Substitutions in a minibinder against a urease accessory protein

The starting design is an 88-residue minibinder that sits against strands and loops of a urease accessory protein from Umezawaea, mainly using its first two helices and the loop between them. The target sequence may be just one domain of that protein. All the structures and binding effects described here are computational predictions, and none has been measured.

Target sequence: MIPGLVQSVLLLATRRFTDRRVTVRLGGSDATMRVAEVDCTLGALGMALGQFDDVRLVVEDVEWADRTARRLAVTCRDVHVNPGPTLVAGPVDVELVLASRDLPDVEVGPDGVLRWAFVPLAPSVEDGELWVTTGFLPLRRRIAVPPLPGGLRLTGVTTRPDEVVLTARSELWRERVPLGSLVKLLRPA

Starting design: SSEEELKIFKSVLEAEGWEVPKDEKELREILERFKENLRQYMIDKTGGNYPPNTPHVVLETEIDGKRVRLLFTIDEDGNVHISAEVVN

Co-folded model of the target and the binder:
Amino acid sequence: MIPGLVQSVLLLATRRFTDRRVTVRLGGSDATMRVAEVDCTLGALGMALGQFDDVRLVVEDVEWADRTARRLAVTCRDVHVNPGPTLVAGPVDVELVLASRDLPDVEVGPDGVLRWAFVPLAPSVEDGELWVTTGFLPLRRRIAVPPLPGGLRLTGVTTRPDEVVLTARSELWRERVPLGSLVKLLRPA
Amino acid sequence: SSEEELKIFKSVLEAEGWEVPKDEKELREILERFKENLRQYMIDKTGGNYPPNTPHVVLETEIDGKRVRLLFTIDEDGNVHISAEVVN
């Protein structure tokens, strides 16, 4: 059984894995990452009522299948449980930070400029897809990004020294949760 | 030749995933700007003191299952020439 994104975030955020390297199943592949930050304040009464509030998880040194990423941050807002049982959040925001080694055929330098063959590039997101264009060579190219879990769409891209930052969002997230898994999330740590 | 350079450039752009203009005149203009970028790169890197006719690697890609290296030279007149070689 493959746990959904929000269930995975809740599990990692509530189990005190900070500064630990963990393995999770993501999209049919094992992923390893180091938990860097959790922000989850769950009271016993809120947990008993199925209200988890806002949850934030930051992981670093992400490796999965043939992909890597420097950092991944997930913020799930208004997390709660509906009948079914179904875990609901809205919105879910994702920030993905990539270094040059995480990008095929393009590089980002210490000056925060993305380049191909010494040519500066301007990145953009159009209709949920990542594009790059050149100012000097009126060329454009789509950059393949890792598949996003269902419901998430790319919303933006920025660059900074040695990094490309992608953002994605789902306005409303739902996932079924096996009852046994839900009980584990609700029990006190 | 100029026709050979354009063919090489087009093949490399396609191999690297770029949307290539269908208009040959537009592609020639892009190639000339690309050459100007390479020349400026050499000027910036060397302070204008580069040996003429010395091949430099731009990139390596895969075309039709073969590893291909895109190269450039700057001749004694300052003109940029591109070429391709198969990597063994």

The binder's first helix brings L13 and E16 up to target W116, and the following loop lays W18 and E19 along the target strand that includes R140. From the second helix, binder I30, R33, F34, L38 and Y41 meet the target loops around F118 and L137. Binder V58 and L59 add contacts from a strand. Each round makes a substitution in the current lead, initially this design, and is compared with it.

The run begins with R33K, in the binder's second helix, where the arginine hydrogen-bonds to the backbone of target F136. Predicted binding is about the same, and the lead keeps arginine. The lysine rests against F136 without the hydrogen bond, and the salt bridge between binder E19 and target R140 also disappears. Neither interaction seems essential.

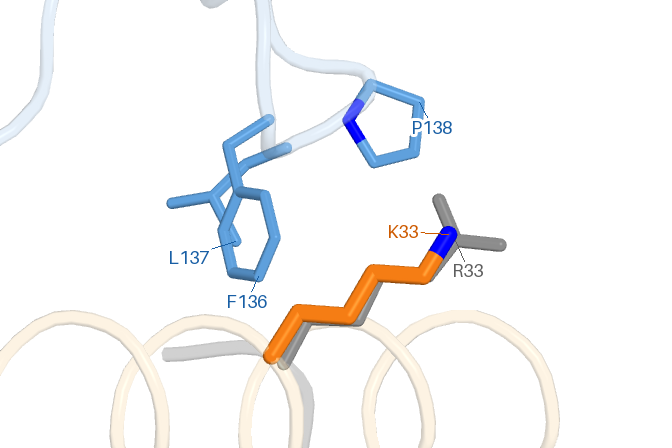
R33K beside target F136, L137 and P138, with the old side chain gray, the new one orange and target residues blue. Throughout, dashed lines are the polar contacts of just the one model drawn; the discussion ignores those that don't recur across predictions.

W18L replaces the binder's loop tryptophan, which lies among target W116, L121, V132, T134, L139, R140 and R141. This variant is expected to be a far weaker binder and is dropped. It has no reliable modelled pose, so its contacts cannot be read. Leucine is hydrophobic, but probably too small to fill the space the indole occupies.

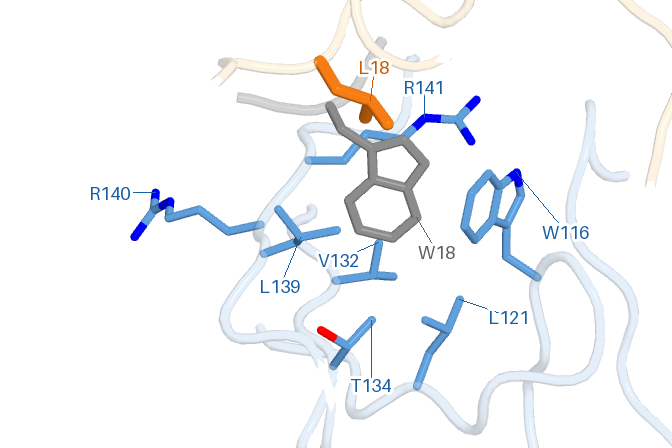
W18L laid onto the earlier design's pose, among target W116, L121, V132, T134, L139, R140 and R141.

Next is E16N, in the first helix. The binder's glutamate lies against target W116 and hydrogen-bonds to it, has a backbone hydrogen bond with target R141, and sits near the like charge of target D105. The predicted effect is neutral, so the lead stands. Asparagine keeps both hydrogen bonds and removes the charge. Meanwhile, binder F34 and N37 gain contact with target F118, while binder I30, R33 and F34 lose contacts with target L137, F136 and V119, respectively. Removing the charge is apparently not enough in itself.

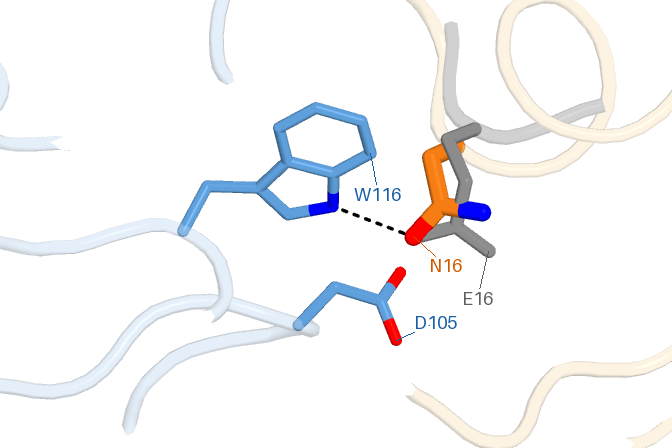
E16N with target D105 and W116.

F34L alters a second-helix residue that rests on target V119 and L137. It is predicted to impair binding and is not kept. Leucine still touches L137 but no longer reaches V119, suggesting that a larger side chain is needed to span the two target loops.

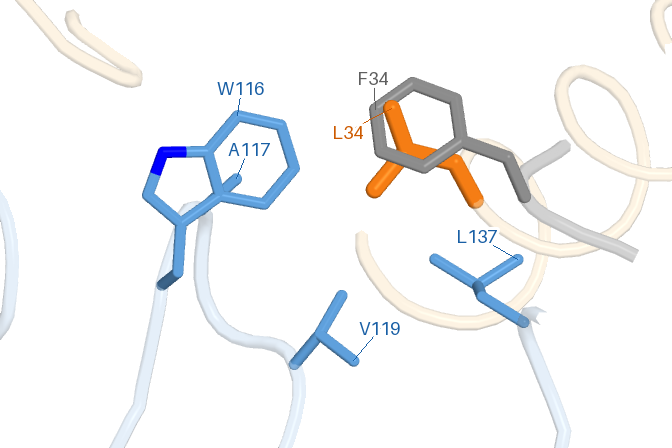
F34L with target W116, A117, V119 and L137.

One helical turn earlier, I30V shortens a binder side chain that touches target L137, P138 and L139. The substitution is predicted to be tolerated, with no gain to carry forward. Valine reaches the same residues, so the extra carbon of isoleucine probably contributes little.

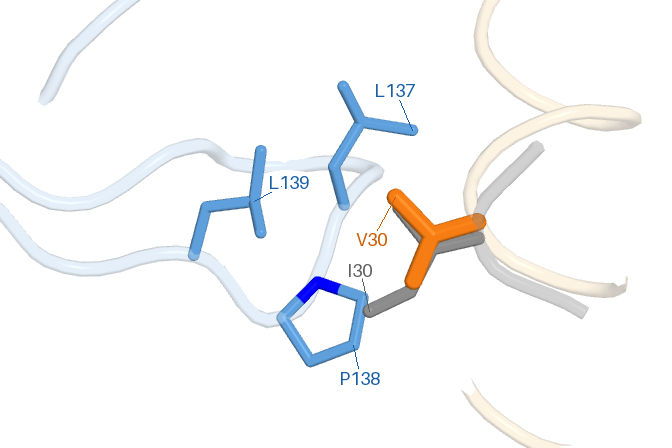
I30V against target L137, P138 and L139.

L13F puts an aromatic ring where the binder's leucine nestles against target W116 and L139. The variant is predicted to bind more weakly, and leucine stays. Phenylalanine touches the same partners, while binder E19 loses its salt bridge. That loss was harmless with R33K, so the contacts do not explain the result. The ring may simply fit less well.

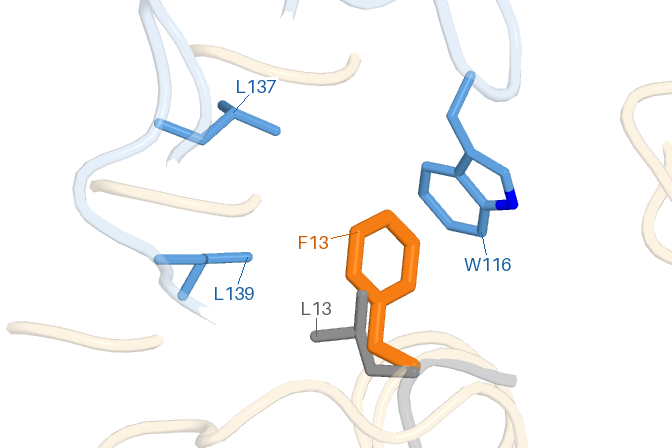
L13F with target W116, L137 and L139.

With E19Y the run returns to the binder's loop. The glutamate lies along target R140, forming both a salt bridge and a backbone-to-backbone hydrogen bond with it. Little change in binding is predicted, and the lead retains glutamate. Tyrosine gives up the salt bridge, preserves the backbone bond and leans on target W131 as well as R140. Either the new packing compensates, or the backbone matters more here than the side chain.

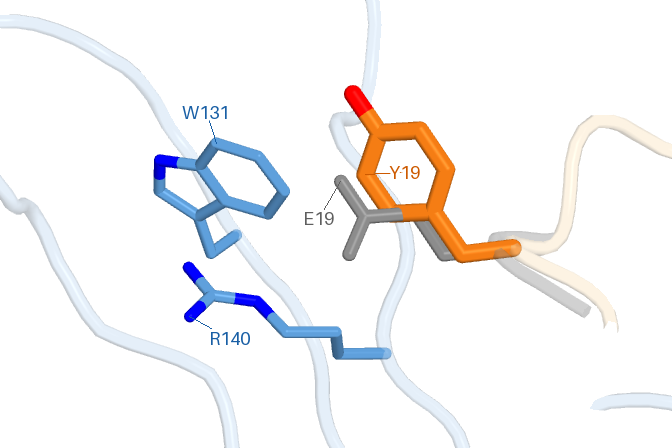
E19Y alongside target W131 and R140.

F34W enlarges the binder ring that contacts target V119 and L137. The predicted effect is again neutral, and it is not adopted. Tryptophan keeps L137 and trades V119 for target A117, touching it and hydrogen-bonding to its backbone, while binder E19 loses its salt bridge. Taken with the leucine result, this suggests that the position wants an aromatic ring large enough to reach both loops.

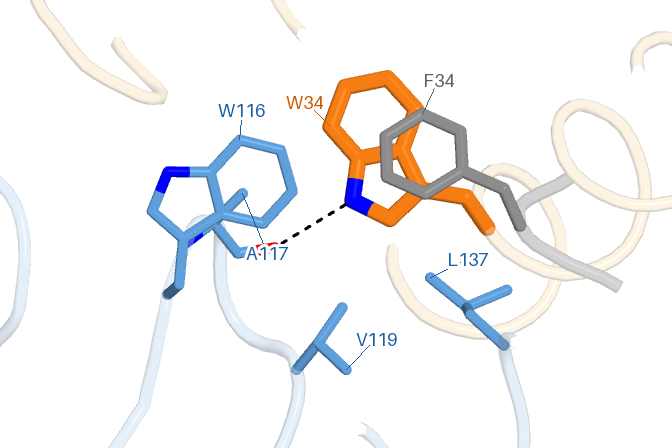
F34W with target W116, A117, V119 and L137.

E16I revisits the binder glutamate that hydrogen-bonds to target W116 and R141 near D105. It is predicted to be severely damaging and is discarded. The model cannot place this variant with confidence. Isoleucine removes the charge, as asparagine did, but its side chain cannot hydrogen-bond to W116, and its branching near the backbone may suit this part of the helix poorly.

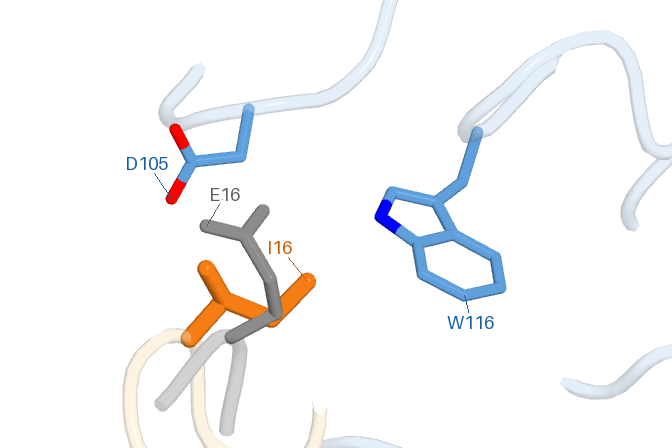
E16I with target D105 and W116.

I30L swaps the binder's isoleucine, lying on target L137, P138 and L139, for its isomer. The predicted effect is negative, so isoleucine remains. Leucine keeps those contacts, but binder L13 loses target L139, and binder E19 loses both its backbone bond and its salt bridge to target R140. Since valine was tolerated, branching at the beta carbon may be what lets the neighbouring parts of the interface settle.

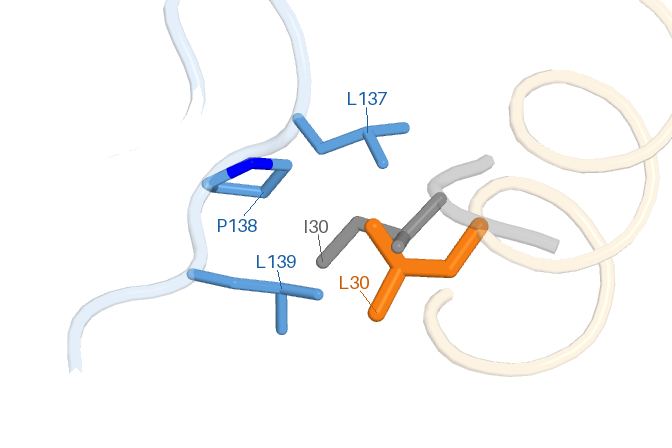
I30L against target L137, P138 and L139.

L13N makes the binder's contact with target W116 and L139 polar. Binding is predicted to be much weaker, and the lead is unchanged. No dependable pose emerges. An amide is probably a poor partner for this hydrophobic surface, and together with the phenylalanine result this points to a need for both the right size and nonpolar character.

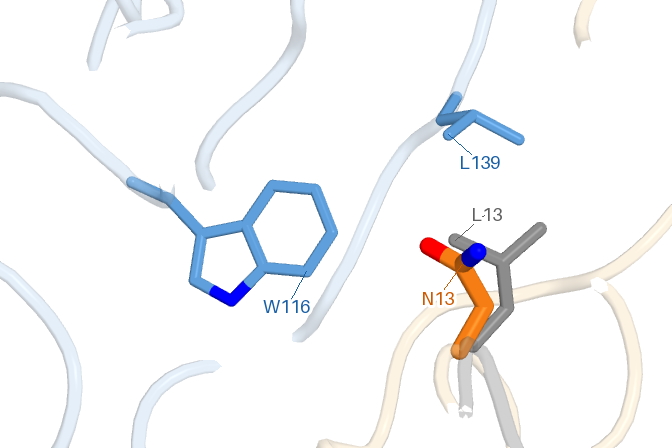
L13N laid onto the earlier design's pose, with target W116 and L139.

W18M offers a flexible side chain in place of the binder tryptophan, whose contacts run from target W116 and L121 across to R141. This is predicted to impair binding sharply and is set aside. The binder's position becomes uncertain, and flexibility seems no substitute for a broad, flat ring.

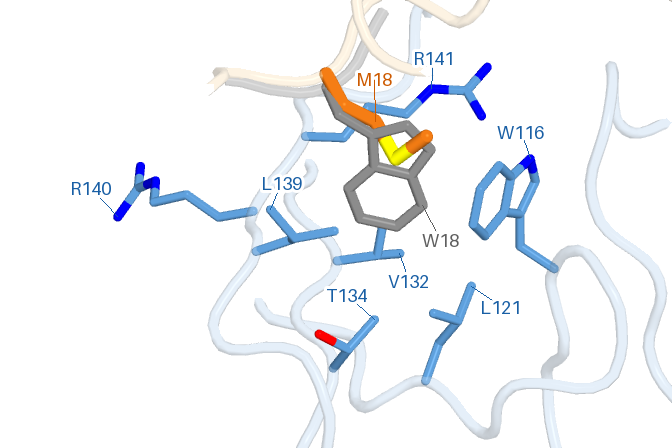
W18M laid onto the earlier design's pose, among target W116, L121, V132, T134, L139, R140 and R141.

W18V puts a small, branched residue into that same tryptophan site, beside target V132, T134 and L139. It too is expected to be a far weaker binder and goes no further. Again there is no trustworthy pose. Leucine, methionine and valine all fare alike, which suggests that the indole anchors the interface in a way hydrophobicity alone cannot.

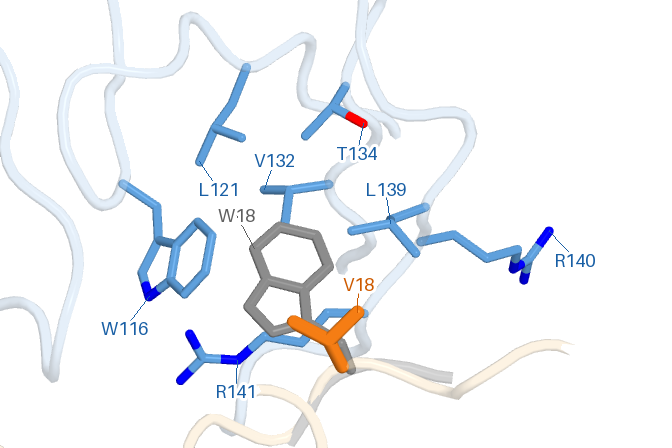
W18V laid onto the earlier design's pose, among target W116, L121, V132, T134, L139, R140 and R141.

N37Q lengthens a residue in the binder's second helix that only grazes target A117, F118, V119 and F136. It is predicted to improve binding, and the variant becomes the current lead. Glutamine settles against V119 and F136, although binder I30 loses its contact with target P138. The extra methylene probably closes a gap that asparagine was too short to fill.

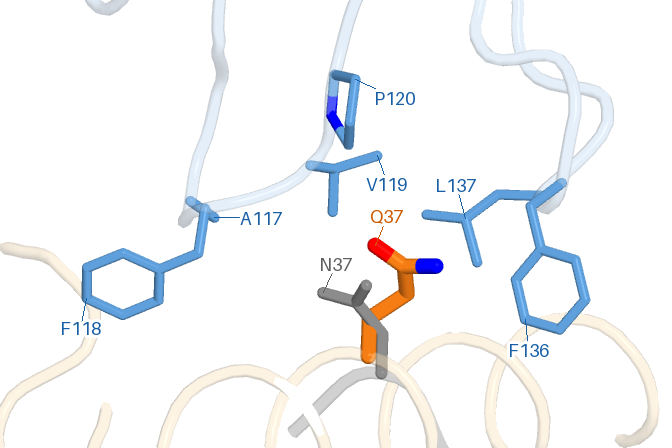
N37Q with target A117, F118, V119, P120, F136 and L137.

On this background comes E16Q. The binder's glutamate now touches the like-charged target D105 as well as W116, and still has its hydrogen bonds to W116 and R141. The variant is predicted to bind more tightly and takes over as the current lead. Glutamine preserves both bonds and adds one to D105, though it no longer packs against W116. It likely turns a repulsion into a favorable contact, with reach that asparagine lacks and polarity that isoleucine lacks.

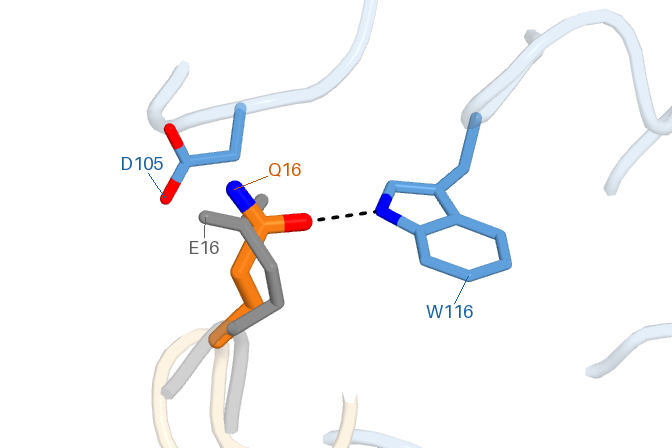
E16Q with target D105 and W116.

L38F, made on top of E16Q+N37Q, changes a second-helix leucine that rests on target F118. The predicted effect is positive, and the substitution joins the lead. The new ring also lies against F118, and binder F34 and Q37 now touch that residue too. An aromatic partner probably helps the helix close around the target's phenylalanine.

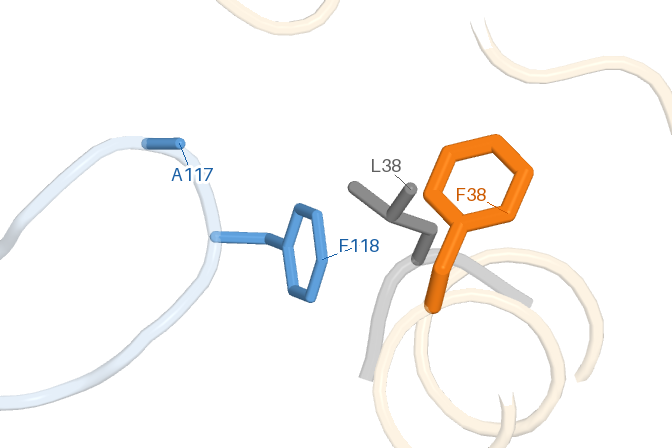
L38F with target A117 and F118.

F38Y adds a hydroxyl to the binder ring that now contacts target F118. It is predicted to be tolerated without improving binding, so the lead keeps phenylalanine. Tyrosine makes the same contact and gains no hydrogen bond to the target, suggesting that the ring is what matters.

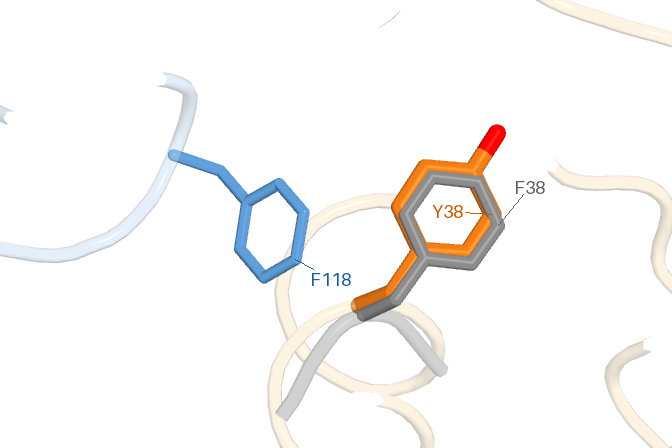
F38Y against target F118.

The best design of the run is E16Q+N37Q+L38F, which is expected to be a much stronger binder than the starting design. Its interface is modelled with confidence. In that model, binder Q16 touches target D105 without the hydrogen bond seen earlier, so that particular bond is uncertain.

Final design: SSEEELKIFKSVLEAQGWEVPKDEKELREILERFKEQFRQYMIDKTGGNYPPNTPHVVLETEIDGKRVRLLFTIDEDGNVHISAEVVN

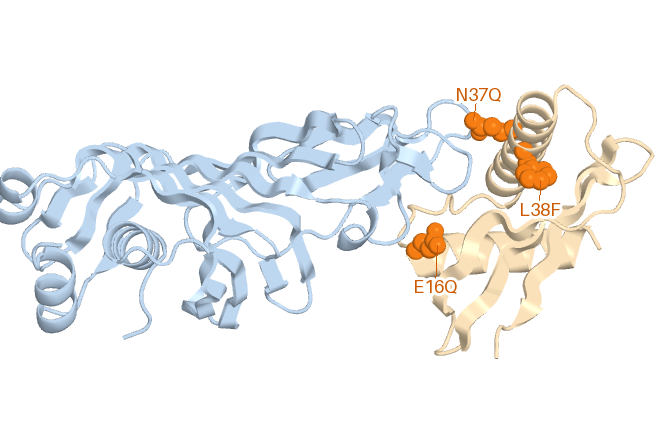
The whole final complex, with the target pale blue, the binder pale orange and the side chains that differ from the start as orange spheres.

For this target, the predictions favor a hydrophobic core built on binder W18, set among target W116, V132, T134 and L139, with leucine at binder position 13 beside it. Binder position 30 does best with beta-branched isoleucine or valine, and position 34 with phenylalanine or tryptophan. Around target F118, the predictions favor glutamine at binder position 37 and phenylalanine or tyrosine at 38. Binder position 16 wants a neutral, polar side chain long enough to reach target D105 while hydrogen-bonding to W116, and glutamine suits it best of those tried.

Binder positions 19 and 33 look more forgiving, accepting tyrosine and lysine respectively, though the backbone pairing with target R140 is probably worth preserving. The changes to avoid in the binder, according to the predictions, are smaller aliphatic or methionine side chains at 18, asparagine or phenylalanine at 13, isoleucine at 16, and leucine at 30 or 34.